Student: The target is a nucleotidyltransferase domain protein from Meiothermus. What kind of site does the binder meet?

Tutor: A mostly helical surface that mixes hydrophobic and charged side chains. Every structure and outcome we discuss is computed, and none rests on a binding measurement.

Student: Here is the target sequence: MATLAGETLESIVALIRERLSPLAIYLFGSQAEGQAQPGSDLDIAVLGSAPYDPWALFVLAQDLVVLQESQPEVDLVDLATAPPALRARVVTQGWRVYCANRLRCDLFEIRVLKEYAYLQEERRPILEDIQRRGRIYG

And here is the starting binder, a nanobody: QVQLVESGGGLVQAGGSLRLSCVVSGSISSEYHAGWYRQAPGKQRELVAAISYNGGTRYVDSVKGRFTISKDNAKKTVYLQMNSLKPEDTADYFCNLATVIRPPREVWGQGTQVTVSS

Structure prediction before any mutation:
């Protein structure tokens, strides 16, 4: 089963830290869920104090491809601007591979989970109404 | 050292096309990422399109299907083909570069003005 070698992961984390100075870095998707194959995409999420410049993320993602011999596609997600559902997936199913300050990272994760739970309760009547009206007669 | 010169801007009617060029001069490795930004008066500069050293591209949603970024390494030129132009595309357009992997050294040009009249 092809997964990231420890030295490769260290290099990835080091480059992200150099470019973005993040509070946290997560792996998610197939790499975090134990389903990676040779050449699997690399899904990475980063958290900073503010949204990152899209150019900086593009450049870094492409450089992360170059850094790896297999040159997998790299998807680099900014948690500051990600949708609530994606943030919750990353926090619950991802692997936090770097954290600059544990308290701040833990508080972020708690906030993400509270926000997502609140949105699910707020959307509950809407989702149930859509299901009742989703039938198409025609 | 490395300089970028944008050209190809101008006045065009809505629905029209323009091709912007960004000529790279000076000493630079052949491996670089390039991008086009735009800035309308009173607004923040936004990334429009980017191309990686090996040809991968990204676009902001508002221009997908209308704009195409490309590069010609032999001519040291980065292009932005802009089709189906809309008045909201009116802005100063700037290109920039970053070398592959090395520290992010952003190089910017002076910009080229695009005005799209209705």

Residues are numbered sequentially along each chain, not by an antibody scheme. The first trial pairs G56K in CDR2 with L97S in CDR3. What happens?

Tutor: The pair is predicted to boost binding. Gly56 only grazes the target's Phe58, and Lys56 extends that faint contact to Gln62 and Glu73. Position 97 brushes target Trp55 either way. The binder's Glu106 also no longer sits close to the target's like-charged Asp53. Better electrostatics may be the reason, though neither mutation can be credited alone. Both carry forward.

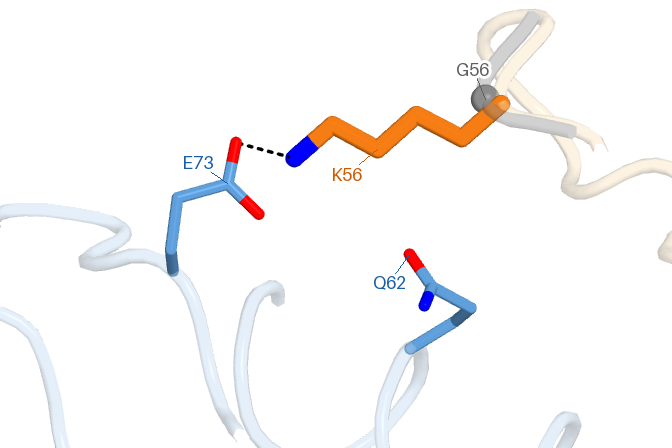
G56K beside target Gln62 and Glu73, with the old side chain gray, the new one orange and target residues blue. In every panel, a dashed line is a polar contact in that particular model; the discussion ignores those that don't recur across predictions.

Student: What about I101L, in CDR3?

Tutor: It is predicted to boost binding and joins the running best. Both side chains rest against target Asp63 and Val66. The backbone keeps its hydrogen bond to Asp63 but loses the one to target Arg19, so the contacts don't explain the gain.

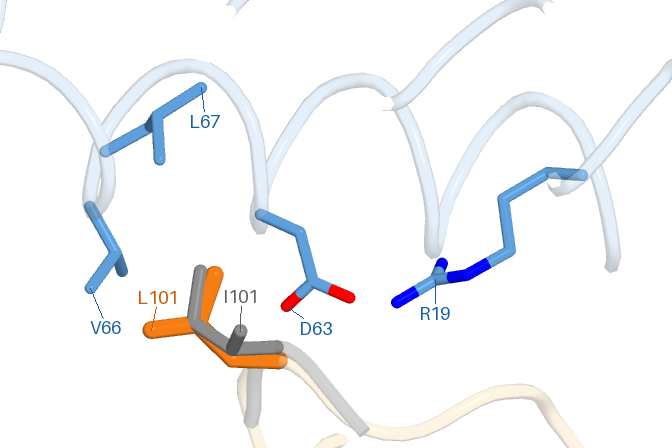
I101L with target Arg19, Asp63, Val66 and Leu67.

Student: And V100H, next door?

Tutor: That mutation is predicted to diminish binding, so Val100 stays. Like valine, histidine lies against target Val66, and it adds packing and a hydrogen bond with Asp63. However, the binder's Tyr53 loses target Val66, and its Pro104 loses target Val59. A new hydrogen bond may not repay disturbed packing elsewhere.

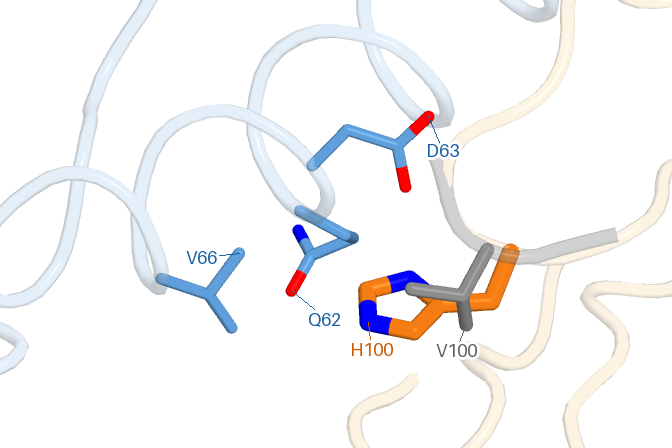
V100H with target Gln62, Asp63 and Val66.

Student: How do G35F in CDR1 and S97T fare together?

Tutor: They are predicted to diminish binding and are dropped. Gly35 and Ser97 both skim target Trp55, whereas Phe35 meets Val59 and Thr97 has no stable partner. CDR2 gains contacts, but binder His33 loses target Gln62, and framework Tyr37 loses both its hydrogen bond to target Asp53 and its packing against Trp55. Perhaps the added ring shifts how the binder sits.

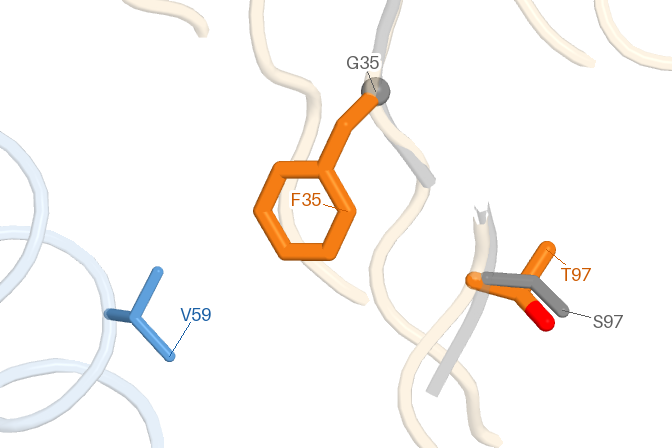
G35F and S97T with target Val59, the old binder laid onto the new pose.

Student: What does P104S do in CDR3?

Tutor: Predicted binding is essentially unchanged, and the running best keeps proline. Serine gives up the packing against target Val59 and only brushes Trp55, which suggests that proline's contact contributes little.

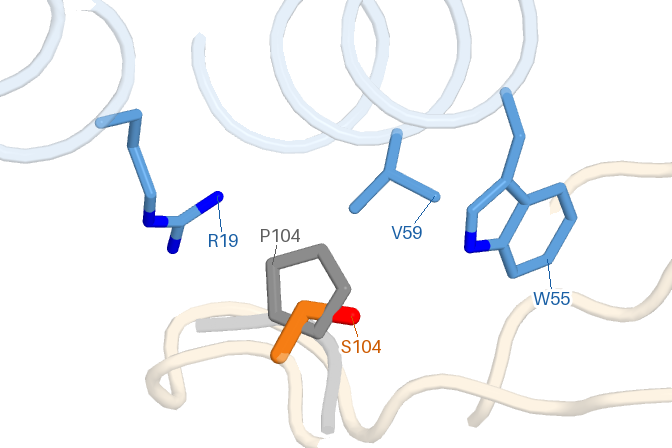
P104S with target Arg19, Trp55 and Val59.

Student: And Y53F, in CDR2?

Tutor: It leaves predicted binding about level, so tyrosine remains. Either ring leans on target Val66, and the hydroxyl appears dispensable.

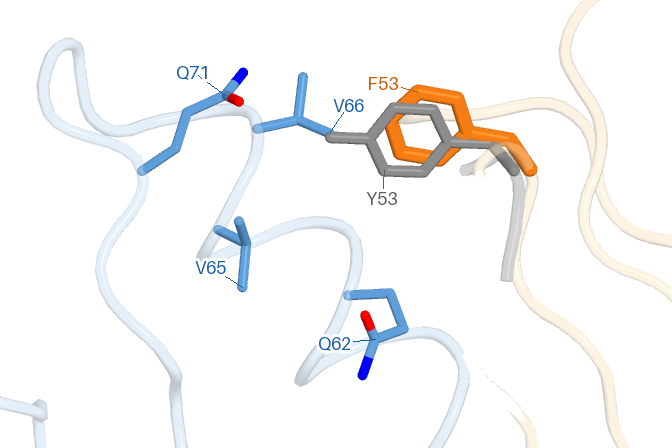
Y53F with target Gln62, Val65, Val66 and Gln71.

Student: What about Y53T at the same position?

Tutor: Again no clear change is predicted, and the mutation is not kept. Threonine hardly reaches target Val66, while binder Lys56 now settles against target Gln62. Either that compensates, or the ring matters little here.

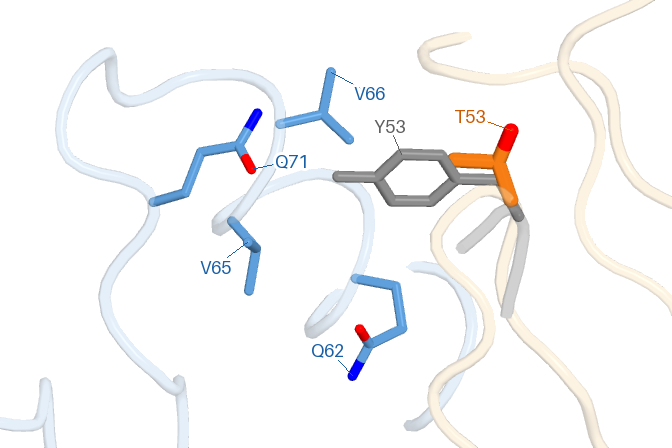
Y53T with target Gln62, Val65, Val66 and Gln71.

Student: How does V100I compare with the running best?

Tutor: Binding is expected to stay much the same, so valine is retained. Although larger, isoleucine only grazes target Asp63 and Val66, where valine sits snugly on Val66. Extra hydrophobic bulk need not improve a fit.

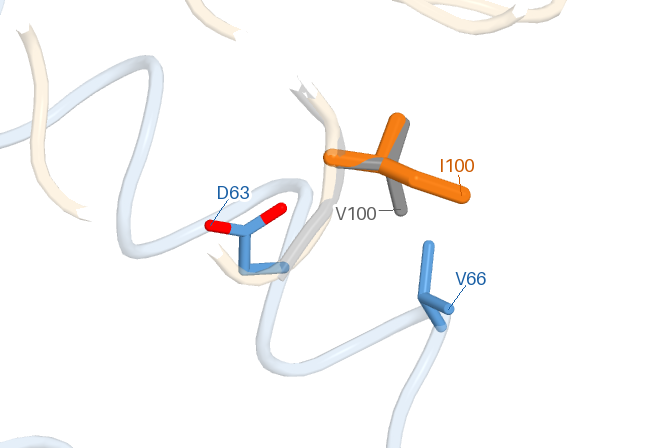
V100I with target Asp63 and Val66.

Student: What comes of A98I, in CDR3?

Tutor: It is predicted to diminish binding sharply and is discarded. Alanine contacts target Val59, and isoleucine reaches Trp55 as well. Binder Glu106 gains a hydrogen bond to Trp55, while Pro104 comes away from Val59. Those changes hardly account for so large a drop, though a branched side chain may crowd a space suited to a methyl group.

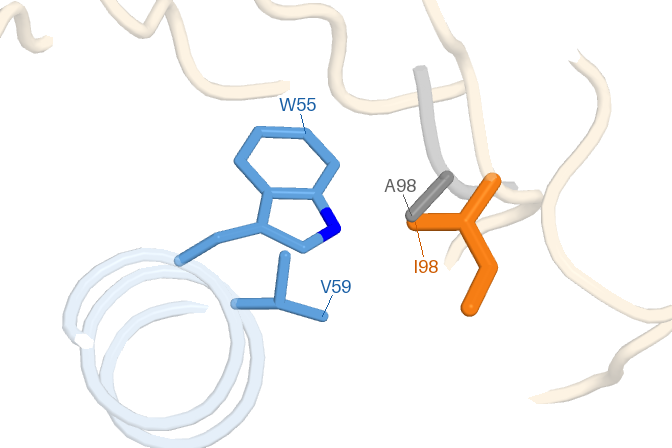
A98I with target Trp55 and Val59.

Student: The next trial combines A50D and Y53W in CDR2. What is the result?

Tutor: Together they are predicted to diminish binding greatly, and neither is kept. In the running best, Ala50 nestles against target Trp55 and Phe58, and Tyr53 against Val66. The variant cannot be placed reliably, so its contacts are unknown. Burying a carboxylate against aromatic rings is a plausible cost, but the bulky tryptophan could also contribute.

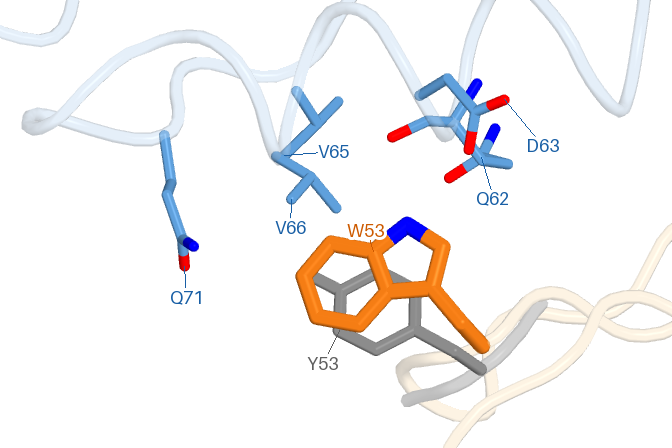
Y53W with target Gln62, Asp63, Val65, Val66 and Gln71, the variant laid onto the earlier design's pose.

Student: And N96W with P104V, both in CDR3?

Tutor: This pair is predicted to diminish binding severely, so the running best stands. Asn96 lies against target Trp55, and Trp96 adds Val59. Val104 makes no lasting contact, while binder Ala98 loses Val59 and framework Leu47 loses target Pro54. Since serine is tolerated at 104, crowding by tryptophan seems the likelier cause, though this trial doesn't isolate it.

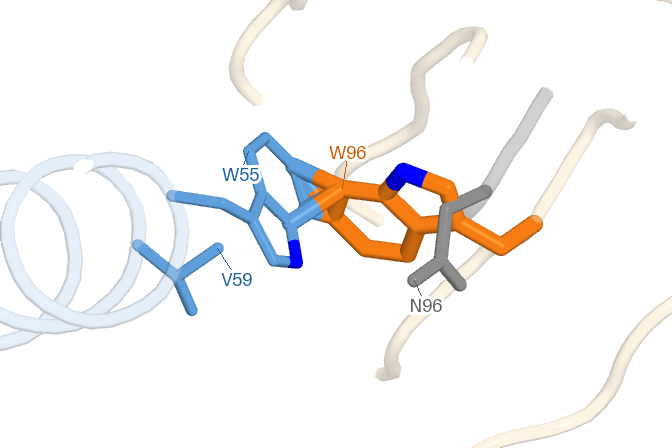
N96W with target Trp55 and Val59.

Student: What does H33F do in CDR1?

Tutor: On its own it is predicted to diminish binding steeply, and histidine stays. His33 fits against target Val59 and Gln62 and hydrogen-bonds to Asp63. With phenylalanine, no dependable arrangement of the complex emerges. Its ring cannot make that hydrogen bond, which suggests that histidine's polarity, and perhaps its smaller size, matters here.

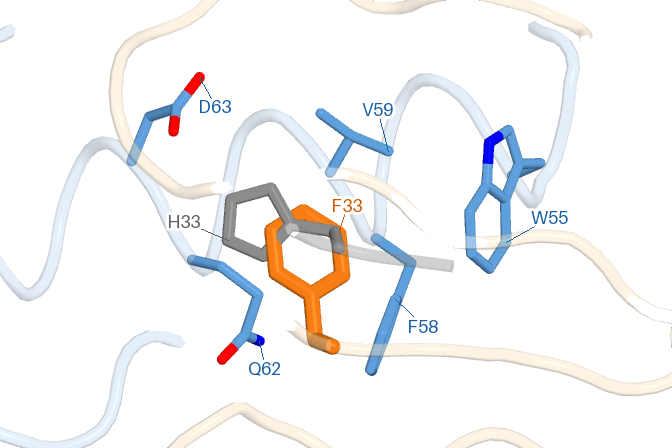
H33F with target Trp55, Phe58, Val59, Gln62 and Asp63.

Student: How about A50M together with V100D?

Tutor: They are predicted to diminish binding by a wide margin and are set aside. Methionine keeps alanine's partners, target Trp55 and Phe58, but Asp100 lets go of Val66. Binder Ala98 and Glu106 gain contacts with Trp55, yet the framework loosens: Tyr37 loses target Asp53 and Trp55, and Leu47 loses Pro54. Methionine may wedge the framework away, or target Asp63 may repel the aspartate. The two effects can't be separated here.

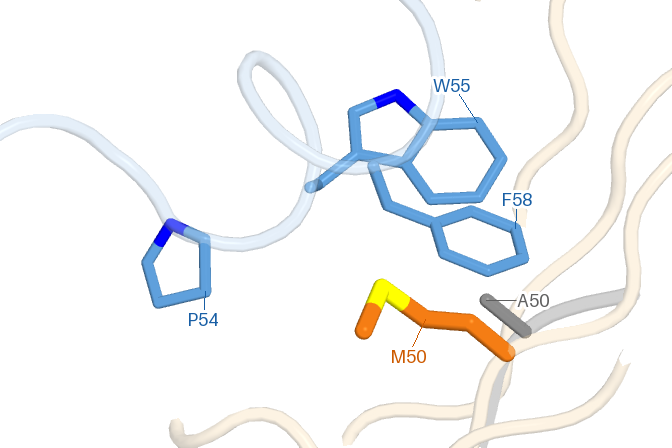
A50M with target Pro54, Trp55 and Phe58.

Student: What happens with P104Y?

Tutor: Tyrosine is predicted to boost binding, and this design becomes the running best. Where proline touches target Val59, Tyr104 lies against Arg19. Binder Leu101 gains a backbone hydrogen bond to Arg19 and contact with target Leu67. Meanwhile, binder Ala98 trades Val59 for Trp55, and His33 loses Gln62. Aromatic rings pair well with arginine, so tyrosine may help seat CDR3 along this edge of the site.

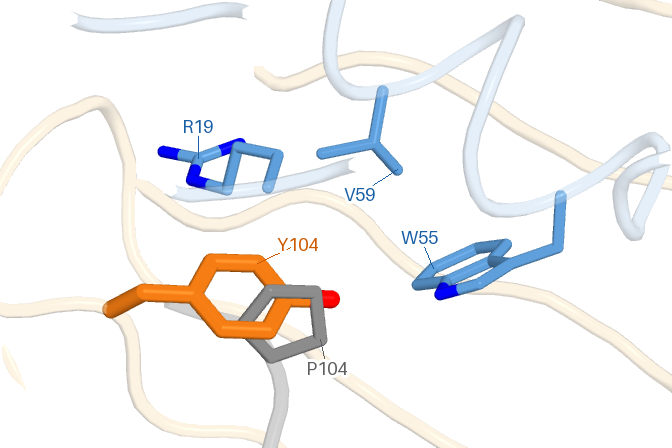
P104Y with target Arg19, Trp55 and Val59, the old binder laid onto the new pose.

Student: And S97L combined with Y104D?

Tutor: The combination is predicted to diminish binding and is not carried forward. Leu97, like serine, only skims target Trp55. Asp104 finds no steady partner, despite the opposite charge on target Arg19. The binder also loses Leu101's backbone bond to Arg19, Arg102's salt bridge to target Glu18 and Glu106's hydrogen bond to Trp55. New packing by its His33, Ala98 and Pro103 apparently falls short. Losing the ring is the likelier cause, but the mutations come together.

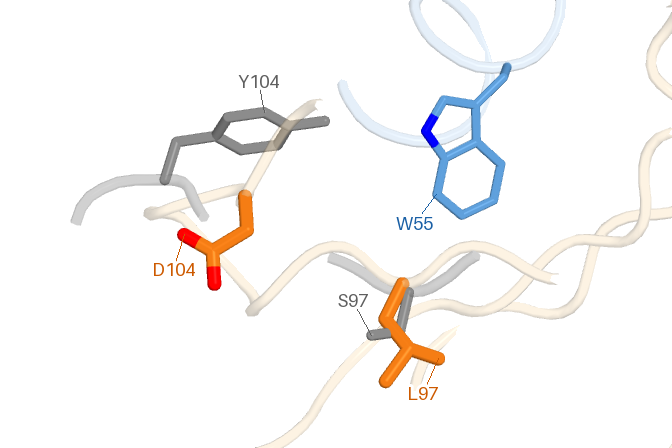
Y104D and S97L with target Trp55, the old binder laid onto the new pose.

Student: Which design is best overall?

Tutor: The one carrying G56K, L97S, I101L and P104Y. Together these are predicted to boost binding greatly over the start, with a confidently modelled interface. Its sequence is: QVQLVESGGGLVQAGGSLRLSCVVSGSISSEYHAGWYRQAPGKQRELVAAISYNGKTRYVDSVKGRFTISKDNAKKTVYLQMNSLKPEDTADYFCNSATVLRPYREVWGQGTQVTVSS

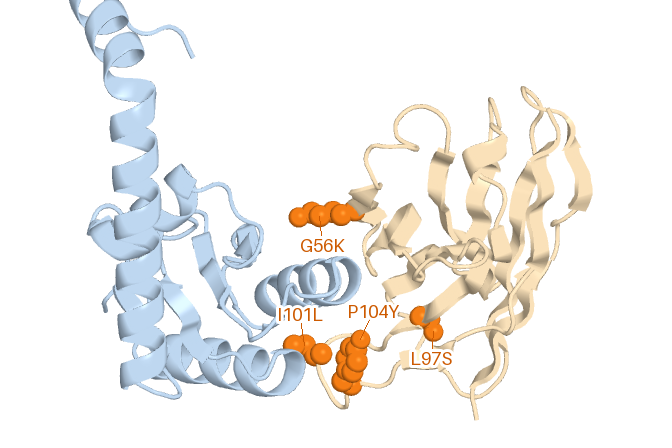
The whole final complex, with the target pale blue, the binder pale orange and side chains that differ from the start as orange spheres.

Student: So what does this target want from a binder?

Tutor: The predictions favor a close fit around the target's Trp55 and Phe58. That means compact binder residues at Ala50, Asn96 and Ala98, with framework Tyr37 and Leu47 against Trp55 and Tyr37 hydrogen-bonded to target Asp53. They also favor a polar histidine at binder position 33, bonded to target Asp63.

In CDR3, they favor aliphatic side chains over target Val66, with valine or isoleucine at 100 and leucine at 101, plus tyrosine at 104 against target Arg19 and Arg102 paired with target Glu18. Binder Lys56 and Ser97 are favored as a pair, while position 53 accepts tyrosine, phenylalanine or threonine.

They argue against phenylalanine at 33, isoleucine at 98 and histidine at 100. Less certainly, because those mutations come in pairs, they also disfavor bulk at 35, 50 or 96 and aspartate at 50, 100 or 104, especially where a new contact comes at the cost of the framework's hold on the target.